User: The target is an Immunity protein 63 domain-containing protein from Enterobacterales: MATPYLEIHGKEYHFIVNERGTEIARKVTLSDDEILYWFVECGVVGLATKYAAMNSSPEKEFRDVYFRKQYSLMLSIKPEWATRKHKEFTEILSA

The starting antibody Fv is: VH: QVQLVQSGAEVKKPGASVKVSCKASGYTFTKYGIHWVRQAPGQGLEWMGYIKPKNGETKYNEKFRGKATMTSDTSASTAYMELSSLRSDDTAVYYCARDLSFDYYFPYWGQGTTVTVSS VL: DIVMTQSPSTLSASVGDRVTITCKASQDIELGLAWYQQKPGKAPKLLISDASVLQSGVPSRFSGSGSGTEFTLTISSLQPDDFATYFCQQYFYTPFTFGQGTKLEIK

Here is the predicted structure of the unmutated complex.
Amino acid sequence: MATPYLEIHGKEYHFIVNERGTEIARKVTLSDDEILYWFVECGVVGLATKYAAMNSSPEKEFRDVYFRKQYSLMLSIKPEWATRKHKEFTEILSA
Amino acid sequence: QVQLVQSGAEVKKPGASVKVSCKASGYTFTKYGIHWVRQAPGQGLEWMGYIKPKNGETKYNEKFRGKATMTSDTSASTAYMELSSLRSDDTAVYYCARDLSFDYYFPYWGQGTTVTVSS
Amino acid sequence: DIVMTQSPSTLSASVGDRVTITCKASQDIELGLAWYQQKPGKAPKLLISDASVLQSGVPSRFSGSGSGTEFTLTISSLQPDDFATYFCQQYFYTPFTFGQGTKLEIK
């Protein structure tokens, strides 16, 4: 999984993903909270993926474990981010 | 504001069937699951199962498999639970409740439907 | 199935008391626990999710704590409106299960 990095261009935060020397994604924000959310989210996704792979079962399906673990990790860091993450997942599941 | 309104009380004889309805309003019906929870007189709460209206997916507590059948009608924003081959120990209040998508706790409940099974 | 065991089954208390209700899960359920209040003839009312997250409109005298297998609901200063039956619920594994309830009575 490609590791994102930060560039600062004036007041802009640039969240950049490179893979094998090629830029595959770039997100830009003026918000401290937003750039922090994006980086924390990457770590949370990695931890939740590993956890769900080891802890899913017929009684606890992979996708539910994956989403719940991301929510709970965000809750331990910043409750507002947990609320945001829950809304994002609800939209994904209802799409 | 989210609201779940259930059908009225039912009195049935053993061997009959009953179908309880739960009409949802105040939110996008396909966004969240509808769960059914029973409470026998003077007893605690028992989770019976859920239906996900988006795709009709159901999951049953094995205790109620073959007894309960859960369906939904998306165009009417209504979930249903049918109980078959009623016995006197099916006498209870039956609640519908709405979850939070992948989190299966219940911020919203119907008012309950009393089903009485007597000879 | 995960067994949720509440203690005590009945609790007598006076207005102004601090009360604690305990819920024990037969397996690790992490933070997958909710607390409900139920009054006679009424549907349960959600108080707390994720062991400790207070729901909108629930008075701040209610709090929850715990993780894994042991969880606690605390009412810091009991009010007349708080005399009810309280249930815990795990939502970590199907079938989802409730504790047997704790009836909180006026002393």
């Amino acid at each position: 999984m490609a590791t994102p990095y930060l560039e600062i261009h004036g007041k802009e935060y640039h969240f950049i993903v490179n893979e094998r020397g090629t830029e595959i994604a770039r997100k830009v924000t003026l918000s401290d909270d937003e750039i922090l959310y994006w980086f924390v989210e990457c770590g949370v996704v990695g931890l939740a993926t590993k956890y769900a792979a080891m802890n899913s079962s017929p009684e606890k399906e992979f996708r539910d474990v994956y989403f719940r673990k991301q929510y709970s990790l965000m809750l331990s860091i910043k409750p507002e981010w947990a609320t945001r993450k829950h809304k994002e997942f609800t939209e994904i599941l209802s799409a | 504001q989210v609201q779940l309104v259930q059908s009225g009380a039912e009195v049935k004889k053993p061997g009959a069937s009953v179908k309880v309805s739960c009409k949802a309003s105040g939110y996008t019906f396909t966004k969240y699951g509808i769960h059914w929870v029973r409470q026998a007189p003077g007893q605690g709460l028992e989770w019976m199962g859920y239906i996900k209206p988006k795709n009709g997916e159901t999951k049953y507590n094995e205790k109620f498999r073959g007894k309960a059948t859960m369906t939904s009608d998306t165009s009417a924003s209504t979930a249903y639970m049918e109980l078959s081959s009623l016995r006197s120990d099916d006498t209870a209040v039956y609640y519908c409740a709405r979850d939070l998508s992948f989190d299966y706790y219940f911020p919203y409940w119907g008012q309950g439907t009393t089903v009485t099974v007597s000879s | 199935d995960i067994v949720m065991t509440q203690s005590p089954s009945t609790l007598s208390a006076s207005v102004g008391d601090r009360v604690t209700i305990t819920c024990k899960a037969s397996q690790d359920i992490e933070l997958g626990l909710a607390w409900y209040q139920q009054k006679p003839g009424k549907a349960p009312k959600l108080l707390i999710s994720d062991a400790s997250v207070l729901q909108s409109g629930v008075p701040s005298r209610f709090s929850g704590s715990g993780s894994g297998t042991e969880f606690t609901l605390t009412i810091s200063s009991l009010q007349p409106d708080d005399f009810a039956t309280y249930f815990c619920q795990q939502y970590f594994y199907t079938p989802f299960t409730f504790g047997q309830g704790t009836k909180l009575e006026i002393k």

Where do they meet?

Advisor: The site spans a helical surface, including target Arg68, Tyr71, His86 and Leu93, and a loop from Pro58 to Glu61. All structures and binding effects here are computed, not measured. Antibody residues are marked HC (heavy chain) or LC (light chain), and unmarked ones are the target's. Numbering is sequential along each chain.

User: What about HC D103W with LC Y91D? HC Asp103 forms a salt bridge with Arg68 and hydrogen-bonds to His86, while LC Tyr91 grazes Arg68.

Advisor: Predicted affinity is lower, so the start remains the current lead. No reliable binding pose emerges to explain the loss or assign it to either edit.

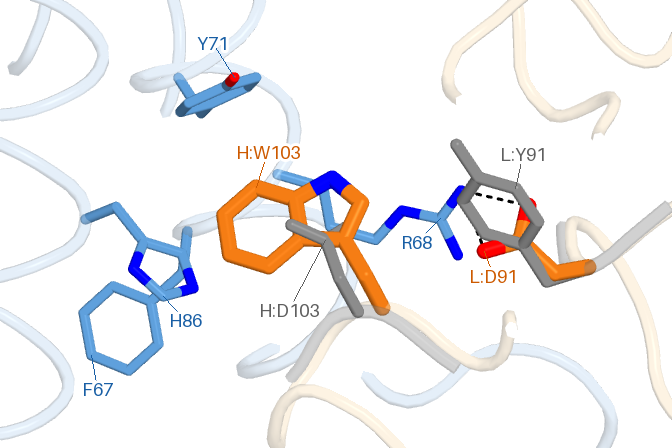
HC D103W and LC Y91D near Arg68, Tyr71 and His86, with old side chains gray, new ones orange and target residues blue. Dashes in these pictures mark polar contacts in a single prediction; the discussion ignores those that don't recur across predictions.

User: And HC Y104L with LC Y93D? HC Tyr104 contacts and hydrogen-bonds to Asp64, and LC Tyr93 lies against Glu59 and Lys60.

Advisor: This candidate is inferior by the score, and its placement is uncertain. Losing the hydroxyl that bonds to Asp64 could matter, as could putting an acid beside Glu59.

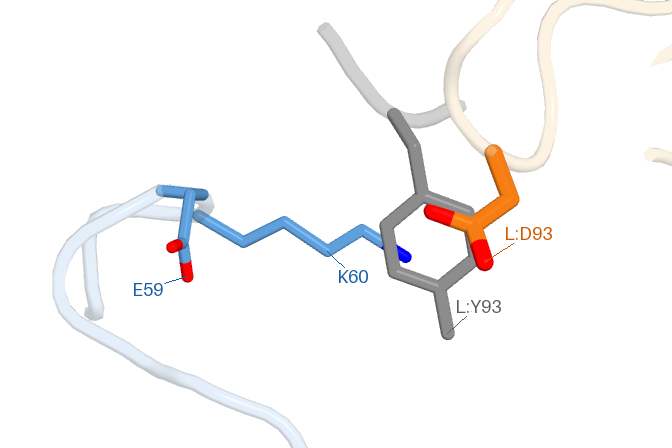
LC Y93D with target Glu59 and Lys60.

User: HC Ser101 lightly brushes Thr90 and Leu93. What does HC S101T do?

Advisor: It is expected to reduce affinity. The added methyl may crowd the helix, though there is no dependable structure to confirm that.

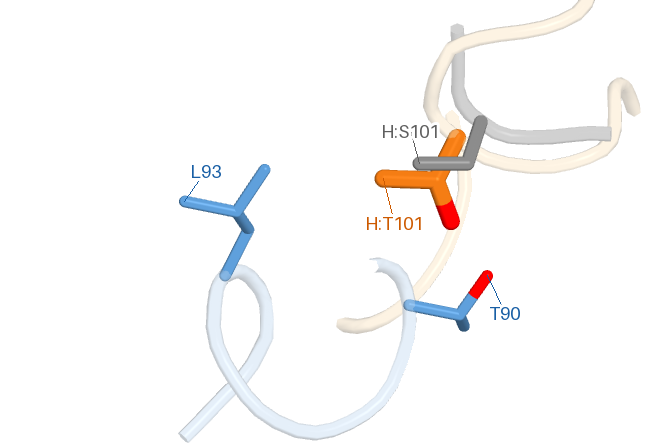
HC S101T with target Thr90 and Leu93.

User: What about LC Y91P, replacing the tyrosine that grazes Arg68?

Advisor: Predicted affinity is about the same, and the edit is not kept. LC Pro91 makes no lasting target contact, while LC Tyr93 gains a hydrogen bond to Lys60. The replaced ring seems to contribute little.

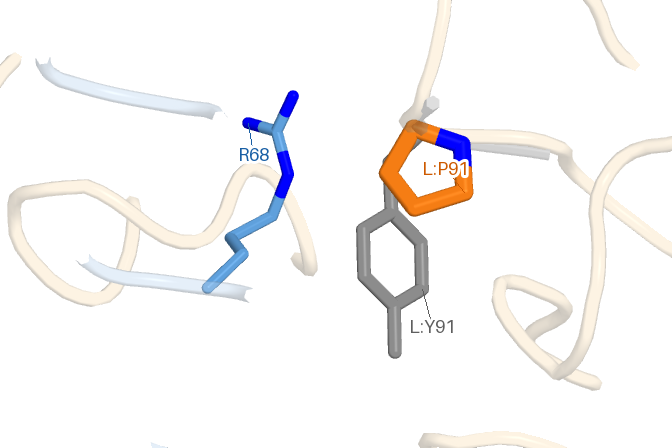
LC Y91P with target Arg68.

User: And HC K54R with HC S101R? HC Lys54 hydrogen-bonds to the backbone of Leu93, Ser94 and Ala95, and HC Ser101 brushes Thr90 and Leu93.

Advisor: The pair is far inferior by the score. Its binding geometry is unresolved, so crowding by either arginine is only a possibility.

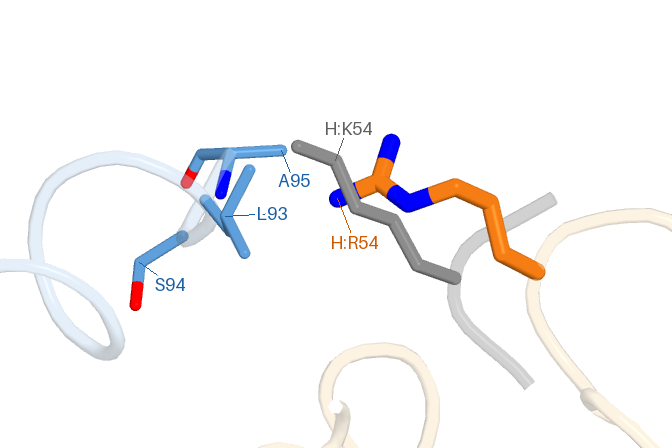
HC K54R with target Leu93, Ser94 and Ala95.

User: How does HC D103L fare, replacing the aspartate that bonds to Arg68 and His86?

Advisor: Predicted affinity is much higher, and this becomes the current lead. HC Leu103 nestles against Arg68, Tyr71 and His86. HC Phe102 now reaches Tyr71 and LC Asp50 reaches Leu75, though HC Lys54 loses its bond to Leu93. The rings and arginine's hydrocarbon stem probably suit leucine better than a charge that must shed water. The earlier tryptophan may be too large, but its partner edit clouds that comparison.

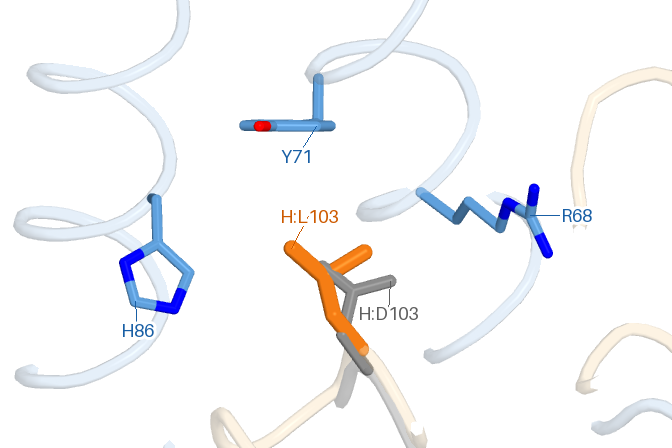
HC D103L with target Arg68, Tyr71 and His86.

User: HC Leu100 rests against His86 and makes a backbone hydrogen bond to it. What about HC L100R?

Advisor: It is level with the current lead by the score and is not adopted. HC Arg100 keeps both contacts and adds a hydrogen bond to His86, perhaps merely replacing bonds to water.

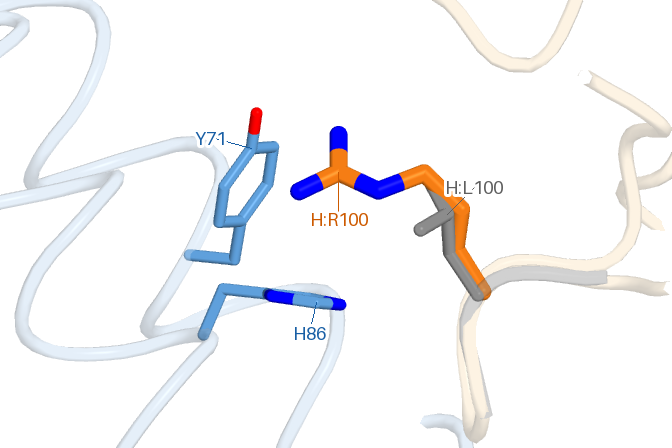
HC L100R with target Tyr71 and His86.

User: And LC D50V with LC Y93K? LC Asp50 touches Leu75, and LC Tyr93 touches Glu59 and Lys60.

Advisor: Little change in affinity is expected, so neither is kept. Both new side chains retain those partners. HC Lys59 gains a salt bridge with Glu61 while LC Val53 loses Leu75, changes that may offset each other.

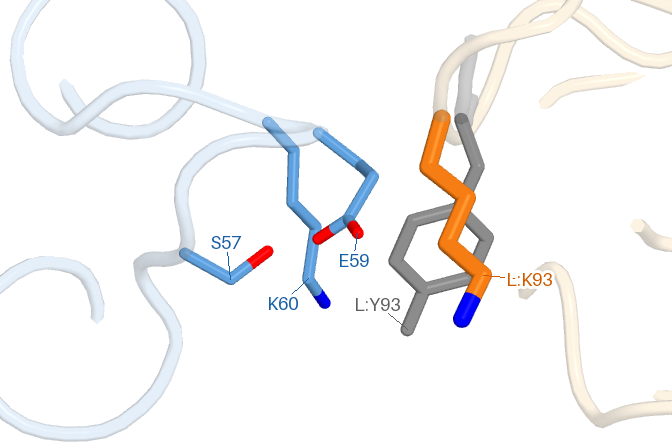
LC Y93K with target Ser57, Glu59 and Lys60.

User: HC Tyr105 only skims Tyr71. What does HC Y105L do?

Advisor: Predicted affinity holds steady, and the current lead stays. HC Leu105 has no persistent target contact, and LC Asp50 gains a hydrogen bond to Tyr71. The edited position appears peripheral.

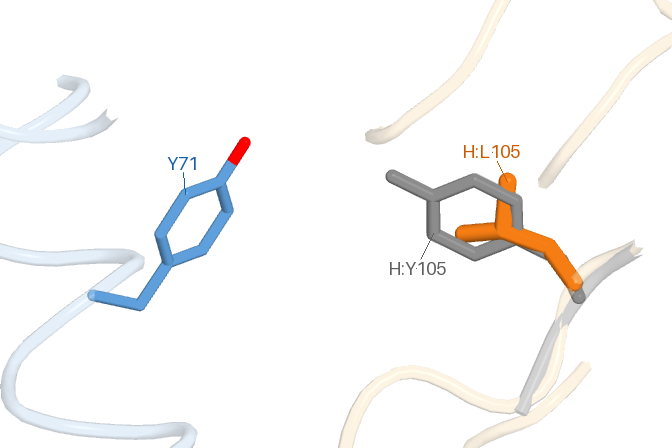
HC Y105L with target Tyr71.

User: What about HC F102D with LC G32Q? HC Phe102 sits among Phe67, Arg68, Tyr71, His86, Phe89 and Leu93, while LC Gly32 scarcely meets Arg68.

Advisor: Together they are expected to reduce affinity greatly. HC Asp102 retains only Arg68 from that group and sits near the like charge of Asp64. LC Gln32 hydrogen-bonds to Arg68, but LC Phe92 loses Lys60 and LC Thr94 loses its backbone bond to Glu59. Swapping a ring for a charge in a largely hydrophobic pocket is the likeliest cause, although the edits are not separated.

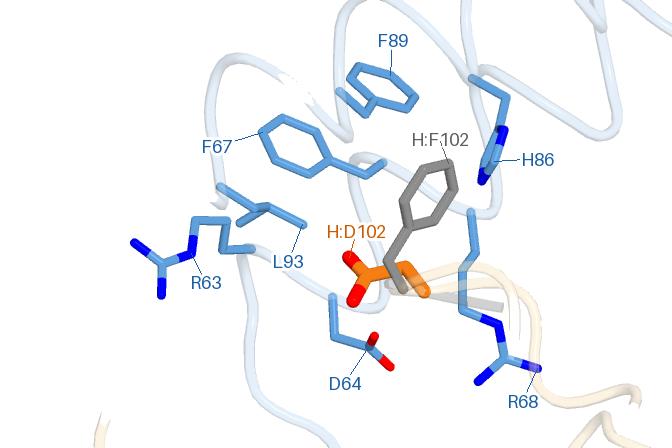
HC F102D with target residues including Asp64, Phe67, Arg68 and Phe89.

User: And HC L100H with LC F92N? HC Leu100 contacts His86, and LC Phe92 lies against Lys60 and Arg68.

Advisor: By the score this is roughly a tie, and neither carries forward. HC His100 adds a hydrogen bond to His86, as HC Ser101 does to Thr90. LC Asn92 still touches Lys60 and makes a backbone hydrogen bond to Arg68. Extra polar contacts need not raise predicted affinity.

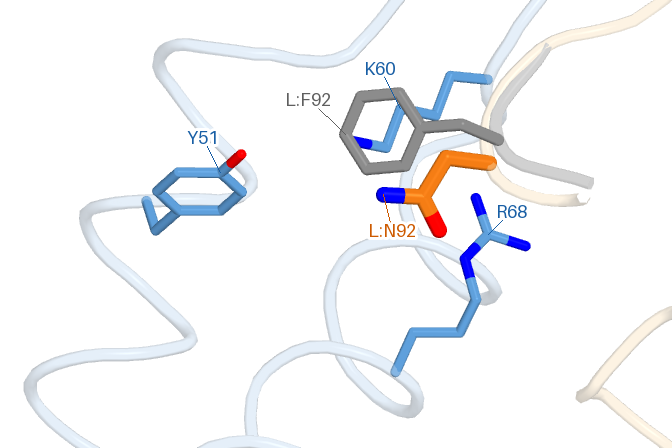
LC F92N with target Tyr51, Lys60 and Arg68.

User: What about HC S101R alone? In the current lead, HC Ser101 sits against Thr90.

Advisor: Predicted affinity is much lower. HC Arg101 lies against Leu93 instead, HC Lys31 loses its salt bridge with Glu91, and HC Phe102 loses Tyr71. Together with the threonine result, this suggests little room for anything larger than serine.

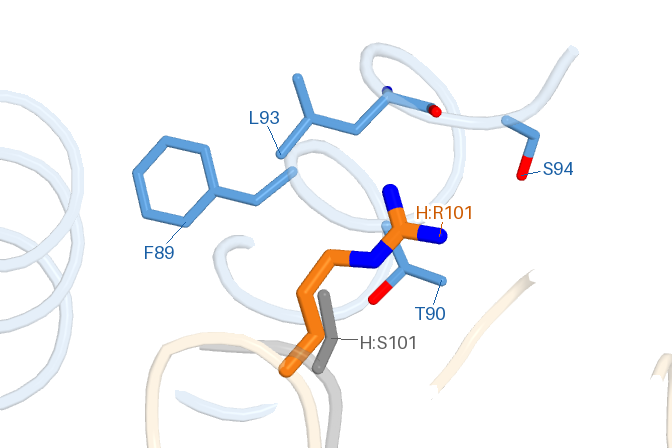
HC S101R with target Phe89, Thr90, Leu93 and Ser94.

User: And HC L100A with LC T94K? HC Leu100 contacts His86, and LC Thr94 shares a backbone-to-backbone hydrogen bond with Glu59.

Advisor: This candidate is superior by the score, so both edits join HC D103L in the current lead. HC Ala100 keeps only the backbone bond to His86. LC Lys94 keeps its backbone bond, leans on Glu59 and forms salt bridges with Glu61 and Asp64. Elsewhere, LC Asp50 shifts from Leu75 to Tyr71, and HC Lys31 leaves Thr90. A positive charge plausibly suits this acidic patch, though the alanine may also contribute.

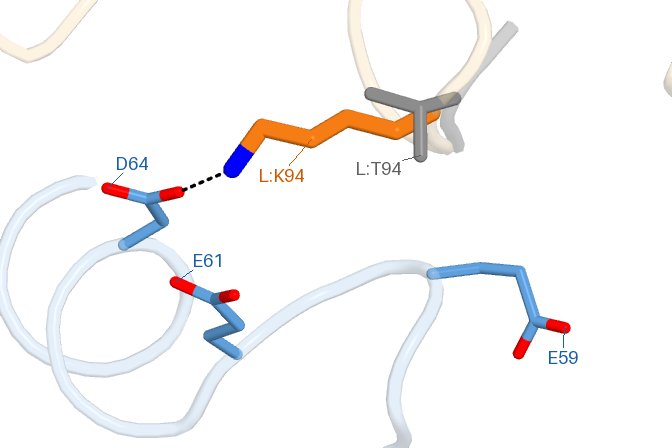
LC T94K with target Glu59, Glu61 and Asp64.

User: What about HC F102T with LC L31E? HC Phe102 occupies the pocket around Phe67 and Phe89, and LC Leu31 just grazes Ser72.

Advisor: The pair is expected to reduce affinity. HC Thr102 touches only Asp64 and Leu93, and LC Glu31 finds no stable partner on the target. Threonine probably leaves the pocket underfilled, but the glutamate may share responsibility.

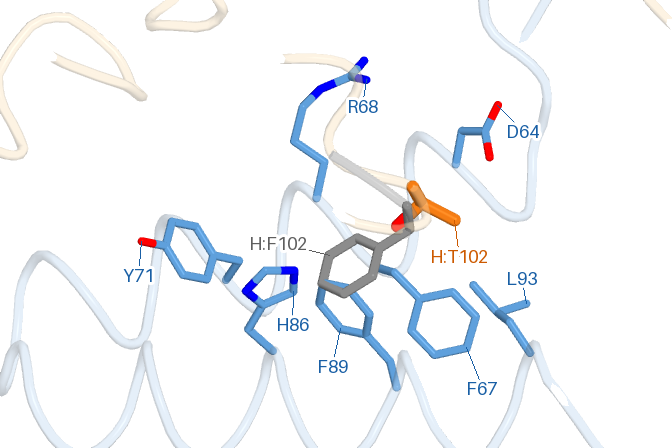
HC F102T with target residues including Asp64, Phe67, Phe89 and Leu93.

User: And LC L31I with LC Y93T? LC Leu31 grazes Ser72, and LC Tyr93 lies against Glu59 and Lys60.

Advisor: These edits are expected to enhance affinity, and both enter the current lead. LC Ile31 settles against Ser72, while LC Thr93 keeps Lys60 but gives up Glu59. Isoleucine's branching may fit the helix better, although either edit could supply the gain.

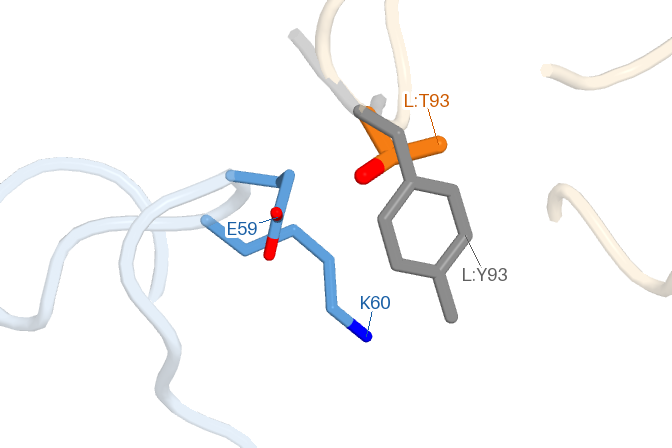
LC Y93T with target Glu59 and Lys60.

User: Which candidate ranks highest overall?

Advisor: The one carrying HC L100A, HC D103L, LC L31I, LC Y93T and LC T94K. It is far superior to the start by the score, with a confidently modelled interface.

Its sequence is: VH: QVQLVQSGAEVKKPGASVKVSCKASGYTFTKYGIHWVRQAPGQGLEWMGYIKPKNGETKYNEKFRGKATMTSDTSASTAYMELSSLRSDDTAVYYCARDASFLYYFPYWGQGTTVTVSS VL: DIVMTQSPSTLSASVGDRVTITCKASQDIEIGLAWYQQKPGKAPKLLISDASVLQSGVPSRFSGSGSGTEFTLTISSLQPDDFATYFCQQYFTKPFTFGQGTKLEIK

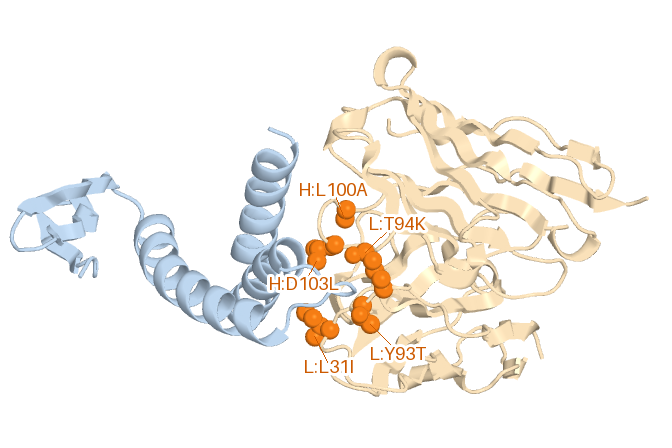
The final complex, with the target pale blue, the binder pale orange and side chains that differ from the start as orange spheres.

User: What does this target want from a binder?

Advisor: The predictions favor a hydrophobic center: an aromatic HC Phe102 in the pocket around Phe67 and Phe89, and an aliphatic HC Leu103 against Arg68, Tyr71 and His86. Beside them, HC position 101 does best as a small serine. HC position 100 tolerates varied side chains, all keeping the backbone bond to His86.

Around that center, they favor LC Lys94 by the acidic loop and LC Ile31 with LC Thr93, though all come from paired edits and the lysine's salt bridges do not persist in the final model. The polar rim also retains HC Lys31 with Glu91, HC Lys54 with the target backbone, HC Tyr104 with Asp64, and LC Glu30 with Tyr51 and Lys69.

They disfavor extra bulk at HC position 101 and, on the evidence of paired edits, a small polar or acidic residue at HC position 102. Nonpolar fit at the center appears to matter more than added hydrogen bonds around it.